The target was peptidyl-prolyl cis-trans isomerase CYP23 from Arabidopsis thaliana: LPHEPELGSARVVFQTSYGDIEFGFYPTVAPKTVDHIFKLVRLGGYNTNHFFRVDKGFVAQVADVASGRSAPMNEEQRKEAEKKIVGEFSDVKHVRGTLSMGRYDDPNSAQSSFSMLLGNAPHLDRQYAVFGKVTKGDETLSKLEEVPTRREGIFVMPTERITILSTYYYDTKMESCEEERSVLKRRLQASFVEVERQRMKCFP

The starting nanobody, numbered sequentially like the target, was: QLQLVESGGGLVQAGGSLRLSCTASGSSDVMGWFRQGPGKEREFVAVIDLFRDKIYYVDSVKGRFTISRDNAKNTLYLQMNSLKSEDTAVYYCAATADLANRWEYWGKGTRVTVSS

Predicted complex (target, then binder):
């Protein structure tokens, strides 16, 4: 059997109202998608965004940051959010825990919405760009699957907002937690005039 | 860009039937019908998702309306039976991709009036 693609060393944590979800990227599978999503994360783009769609056994889908945040976007966030990313389709299969880009009919229309798969979805294979996988927090995904929902066509939507309260990121190849703590301290100290801040976490 | 053109609207007596058509300029994974009654917000009516082989209806039309699709003709249908005055609305055809975050394409609508 073919090996799973190599997971990159970057990690992102979404801290939601139902718990944390951590994911990593496949930079060799979807390099442009990975660069784009990770840049949005580093800019705090997903802070105050939400999961607008939770279809049990299928997807938990994050809204586009341009319209899904409760906090306004700054200029850097807006510029990155409006980019369209080419479809980086591959043979990586859509199974529980994979991350897959949202897009419209144009296969090169992806922006910032993406899904975390809650089950197998082979009809998406080679049609939607897989770019990473959940590495921790499957229990949080299970909690999301149990929230009350209402259906509006194909969109199964939580009746109460599932907010991404804060986000942070770290790199598994950083040699020292002190380096990560130092970077986080500088960001916190420098963020006096900024409303939202990304941070690295050395202490779970 | 996908273009959607509805037809088949008109005036019909309560209890009657009407069949709406929506011709698409290409194919789409998900197609559906919405409606907007006088002074109301647009509401979902029916959807067909070909890849998941799923059809969903709003509760108020279950058992009375049937959505179907002819892929060779790129045409979506809505068979409306046992029509009620509450069904009076402009009916819109819509299409989107499976992992889109909103309905992407909309027709201009076709008016259905159900007289009592």
């Amino acid at each position: 059997l073919p090996h799973e693609p190599e997971l990159g060393s970057a990690r992102v944590v979404f801290q939601t109202s139902y718990g944390d979800i951590e994911f990593g990227f496949y930079p060799t599978v979807a390099p442009k998608t990975v660069d784009h999503i990770f840049k949005l994360v580093r800019l705090g783009g997903y802070n105050t965004n939400h999961f607008f769609r939770v279809d049990k056994g299928f997807v938990a889908q994050v809204a586009d940051v341009a319209s899904g945040r409760s906090a306004p976007m700054n200029e850097e966030q807006r510029k990155e959010a409006e980019k369209k990313i080419v479809g980086e389709f591959s043979d990586v299969k859509h199974v529980r825990g994979t991350l897959s880009m949202g897009r419209y009919d144009d296969p090169n229309s992806a922006q910032s919405s993406f899904s975390m798969l809650l089950g197998n979805a082979p009809h998406l294979d080679r049609q939607y760009a897989v770019f990473g996988k959940v590495t921790k927090g499957d229990e949080t995904l299970s909690k999301l699957e149990e929230v009350p929902t209402r259906r509006e066509g194909i969109f199964v939507m939580p009746t109460e907002r599932i907010t991404i309260l804060s986000t942070y990121y770290y790199d598994t190849k950083m040699e020292s937690c002190e380096e990560e703590r130092s970077v986080l301290k500088r960001r916190l100290q420098a963020s006096f005039v900024e409303v939202e801040r990304q941070r690295m976490k050395c202490f779970p | 860009q996908l273009q959607l053109v509805e037809s088949g609207g008109g005036l019909v007596q309560a209890g009657g039937s009407l069949r709406l058509s929506c011709t698409a300029s290409g194919s789409s994974d998900v197609m559906g019908w919405f409606r907007q009654g006088p002074g109301k917000e647009r509401e979902f009516v029916a959807v067909i998702d070909l890849f998941r082989d799923k059809i969903y209806y709003v509760d108020s039309v279950k058992g009375r309306f049937t959505i179907s699709r002819d892929n060779a003709k790129n045409t979506l249908y809505l068979q409306m039976n046992s029509l009620k005055s509450e069904d009076t609305a402009v009916y819109y055809c819509a299409a989107t991709a499976d992992l889109a975050n909103r309905w992407e394409y909309w027709g201009k609508g076709t008016r259905v009036t159900v007289s009592s």

Nothing here was measured at the bench; every structure and every effect on binding was a model's prediction.

The first mutant changed the binder's L to F at position 99, and predicted affinity went down. Leucine had nestled among target F58, L124 and Y128. The ring reached more of that pocket, but binder D29 and D98 lost their hydrogen bonds to Y128, suggesting that its bulk displaced its neighbours.

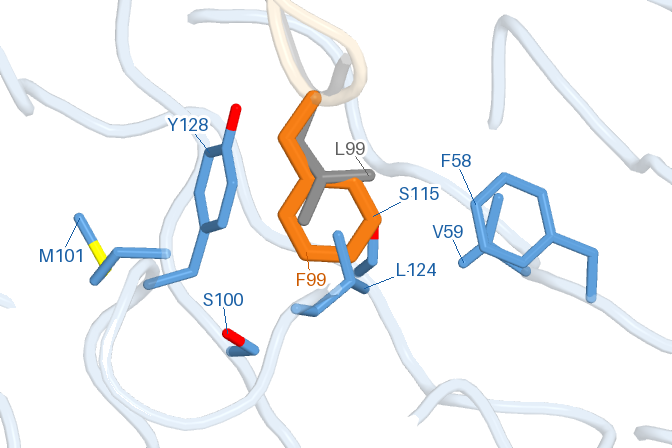
L to F at position 99 near target F58, L124 and Y128, with the old side chain gray, the new orange and target residues blue. In every panel, a dashed line is a polar contact in that particular model; only those that persist from model to model count as bonds in the text.

Next, R to F at position 102 was compared with the baseline, the best design so far. Its predicted binding was worse. Phenylalanine still lay against target Y104, without arginine's hydrogen bond. Other bonds came and went, so the contacts offered no clear cause.

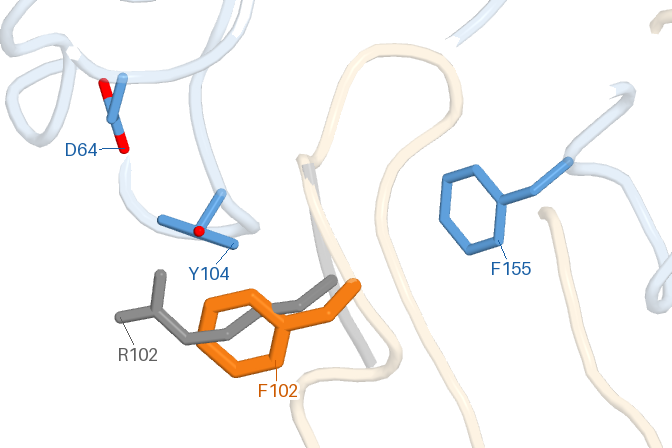
R to F at position 102 near target Y104 and F155.

With Y to Q at position 56, engagement was expected to be impaired. Glutamine kept touching target R151 and even added a hydrogen bond. Perhaps a broad aromatic face suited that arginine better than a flexible amide did.

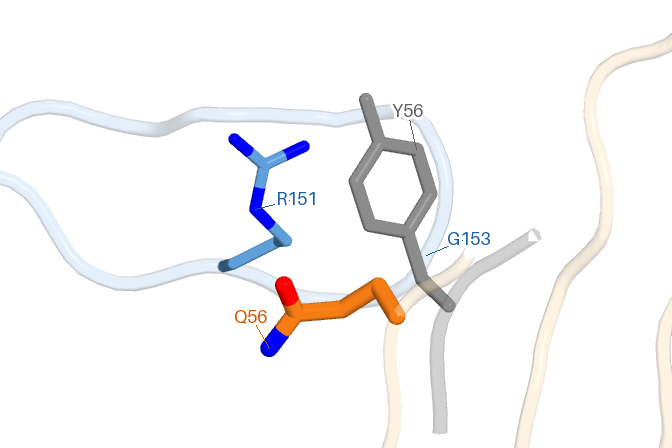
Y to Q at position 56 near target R151 and G153.

For R to H at position 52, predicted affinity stayed about the same. Histidine gave up a salt bridge to target D55 and packing against F58 and H123. It also escaped the like charge of target R53, which may have offset those losses.

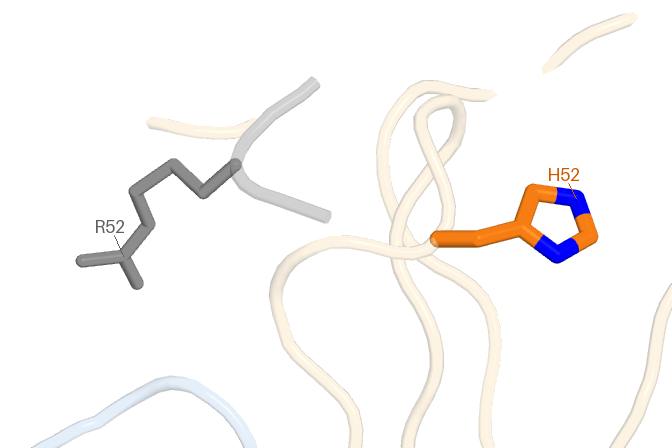
R to H at position 52, with the old binder laid onto the new pose.

The mutant with D to E at position 29 was judged better in modelled binding. Aspartate had hydrogen-bonded to target Y128. Glutamate kept that bond, leaned on the ring and formed a salt bridge with target R103, plausibly thanks to its extra carbon of reach. This became the baseline.

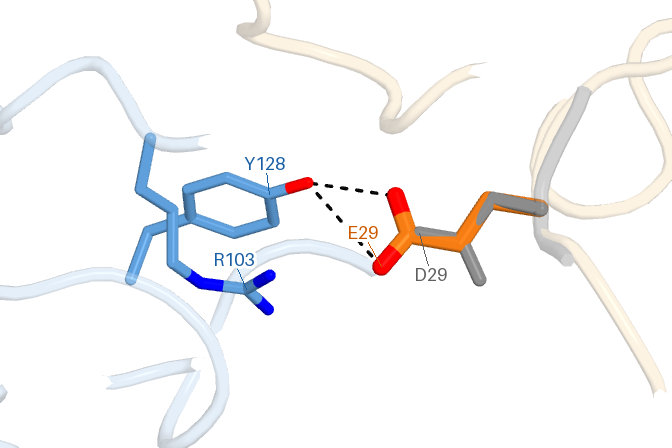
D to E at position 29 near target R103 and Y128.

When the binder took on E to Q at position 29 and A to N at position 97, its predicted engagement suffered. Neutral Q29 lost its hold on target R103 and Y128, while N97 traded packing against target Y104 for a bond to its backbone. The missing charge was a reasonable suspect, though neither edit was tested alone.

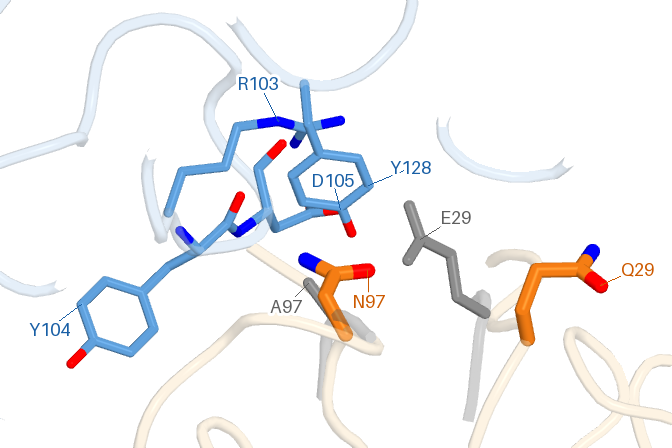
E to Q at position 29 and A to N at position 97 near target R103, Y104 and Y128.

For R to A at position 52 with D to V at position 98, predicted affinity went up. A52 touched only target H123. V98 lost aspartate's hydrogen bond to that histidine, but kept its backbone bonds to target R53 and Y128 and its contact with F58. A nonpolar side chain may have suited those aromatic surroundings, although the credit could not be divided. Both edits entered the baseline.

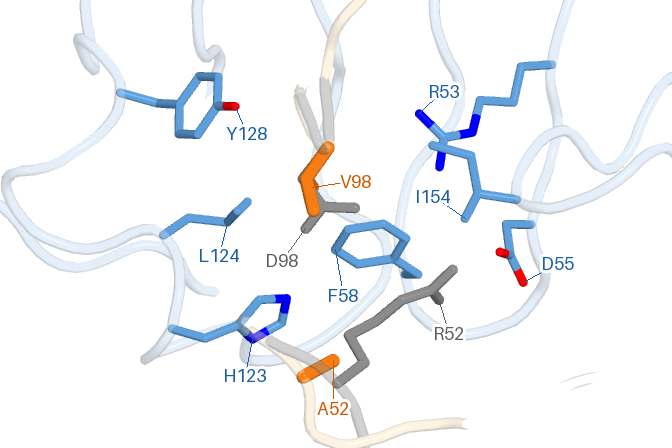
R to A at position 52 and D to V at position 98 near target R53, F58 and H123.

Against that baseline, L to Y at position 99 with Y to K at position 105 was predicted to bind far worse. Y99 reached more of the pocket but lost target F58 and a backbone bond to R103, and K105 let go of target D105. Crowding by a ring, the lost contact at 105, or both could have been responsible.

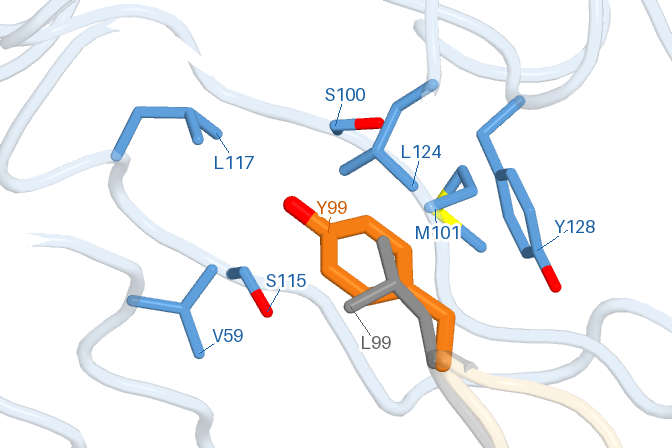
L to Y at position 99 near target V59, S115 and L124.

With V to M at position 98 and L to Q at position 99, engagement was expected to be preserved. Methionine spread across more of the target, including H123 and L124, while glutamine hydrogen-bonded to target S100, S115 and the M101 backbone. The pocket apparently accepted a slim polar group that found partners, though binder E29 lost its salt bridge.

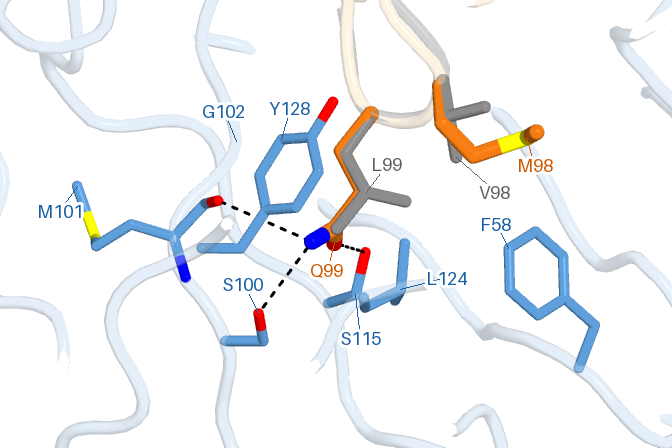
V to M at position 98 and L to Q at position 99 near target F58, S100 and S115.

For Y to E at position 56 with A to Y at position 97, predicted affinity fell sharply. E56 touched target R151 without forming a salt bridge. Y97 gained a bond to target D105, but binder L99 lost backbone bonds to target R103 and Y128. Removing one ring and squeezing in another may both have hurt.

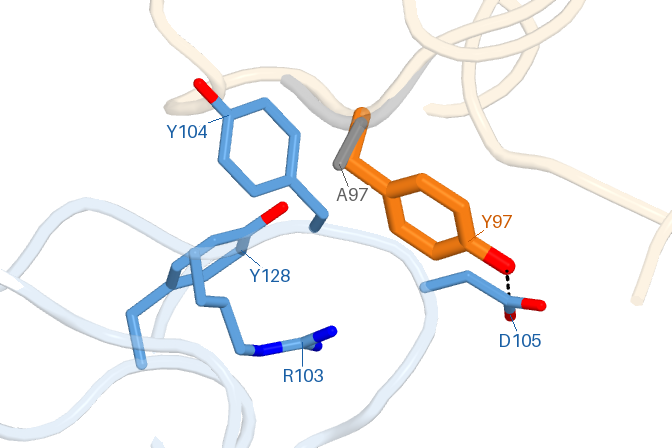
A to Y at position 97 near target Y104 and D105.

The mutant with R to Y at position 102 was judged equivalent to the baseline in computed binding. Like phenylalanine, tyrosine rested on target Y104 without a hydrogen bond, so losing that bond could hardly explain the earlier drop by itself.

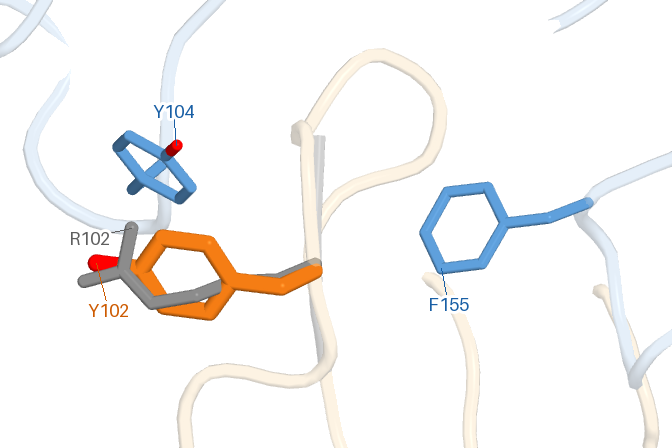
R to Y at position 102 near target Y104 and F155.

Given A to T at position 97 and E to R at position 104, the binder's predicted engagement held steady. T97 gained a hydrogen bond to the backbone of target R103, while R104 lost one to that of D105 but stayed against Y104. The exchanges may have cancelled out.

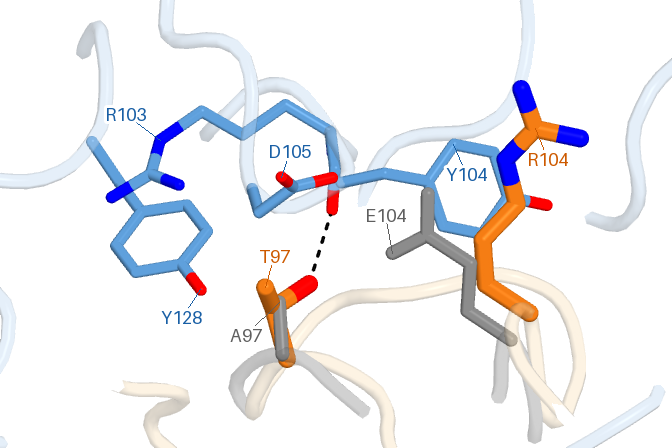
A to T at position 97 and E to R at position 104 near target R103, Y104 and D105.

For V to I at position 98 with N to P at position 101, predicted affinity hardly moved. Isoleucine added contact with target Y128. Proline replaced hydrogen bonds to target D64 and Y104 with packing against both and S113, seemingly a fair trade.

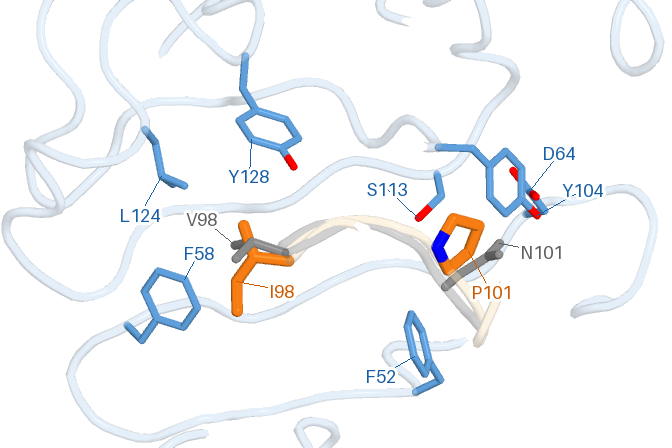
V to I at position 98 and N to P at position 101 near target D64, Y104 and Y128.

Alone, V to I at position 98 also matched the baseline in modelled binding. It kept valine's backbone bonds and again touched target Y128. Taken together, these two mutants suggested that proline had been roughly neutral in that setting.

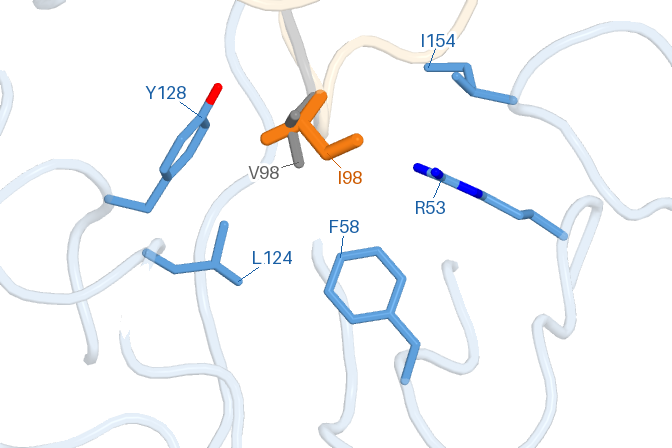
V to I at position 98 near target R53, F58 and Y128.

With R to G at position 102, engagement was expected to stay much the same. Glycine only grazed target Y104 and F155, so arginine's bond and packing with Y104 appeared dispensable.

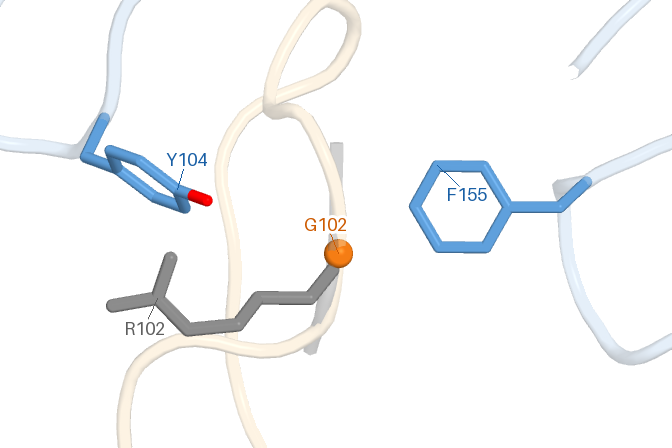
R to G at position 102 near target Y104 and F155.

For W to Q at position 103, predicted affinity dropped steeply. Tryptophan had rested against target F155; glutamine found no lasting partner, and the binder adopted a different pose. That aromatic pairing probably helped to orient the whole nanobody.

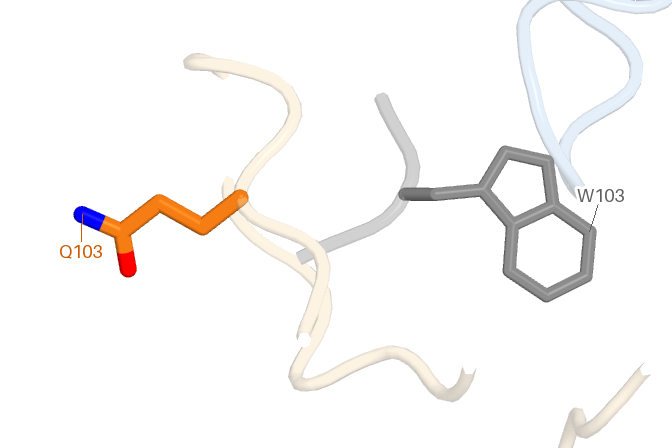
W to Q at position 103, with the old binder laid onto the new pose.

The mutant with S to R at position 27 and F to H at position 51 was judged level with the baseline in predicted binding. Either residue at 27 merely brushed target D105. H51 lost target Q127 but kept H123, where a smaller ring seemed sufficient.

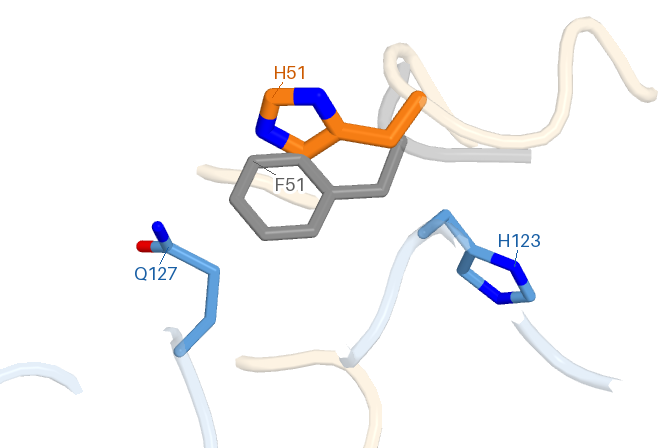
F to H at position 51 near target H123 and Q127.

When the binder took on A to R at position 52 and N to P at position 101, predicted engagement was slightly enhanced. The restored arginine regained target F58 and its salt bridge to D55, still close to the like charge of R53. Proline again swapped hydrogen bonds for packing against target D64, Y104 and S113. The small gain could not be assigned to either edit, and both were kept.

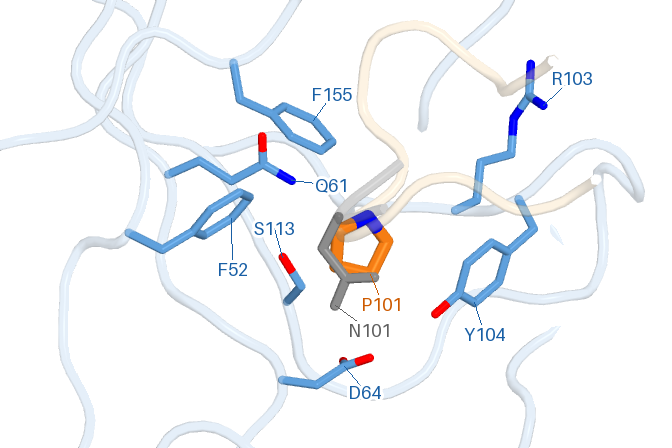
N to P at position 101 near target D64, Y104 and S113.

That mutant was the best overall, with a confidently modelled interface and far better predicted binding than the start. It carried D to E at position 29, D to V at position 98 and N to P at position 101: QLQLVESGGGLVQAGGSLRLSCTASGSSEVMGWFRQGPGKEREFVAVIDLFRDKIYYVDSVKGRFTISRDNAKNTLYLQMNSLKSEDTAVYYCAATAVLAPRWEYWGKGTRVTVSS

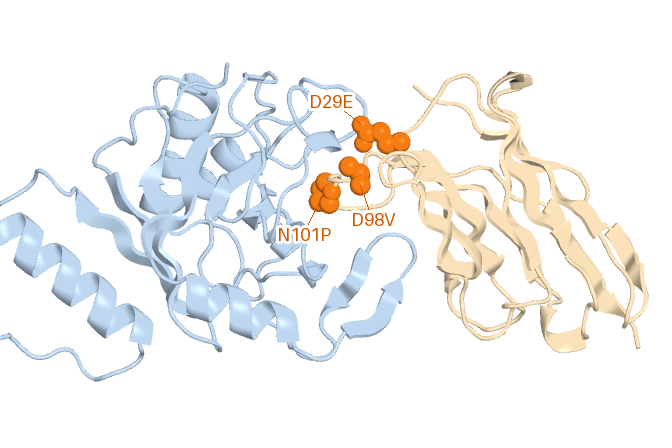
The final complex, with the target pale blue, the binder pale orange and side chains that differ from the start as orange spheres.

So what did this target want from a binder? The predictions favored tryptophan at 103 against target F155, tyrosine at 56 against target R151, and glutamate at 29 reaching target R103 and Y128. Between them, they favored a nonpolar residue at 98, bonded through its backbone, and leucine at 99 in the pocket lined by target F58, L124 and Y128, with glutamine tolerated alongside M98. Binder positions 52 and 101 were flexible, with a slight preference for arginine and proline together, and 102 accepted tyrosine or glycine, though phenylalanine fared worse. Above all, the predictions argued against putting an aromatic ring at 99, or taking one away from 56 or 103.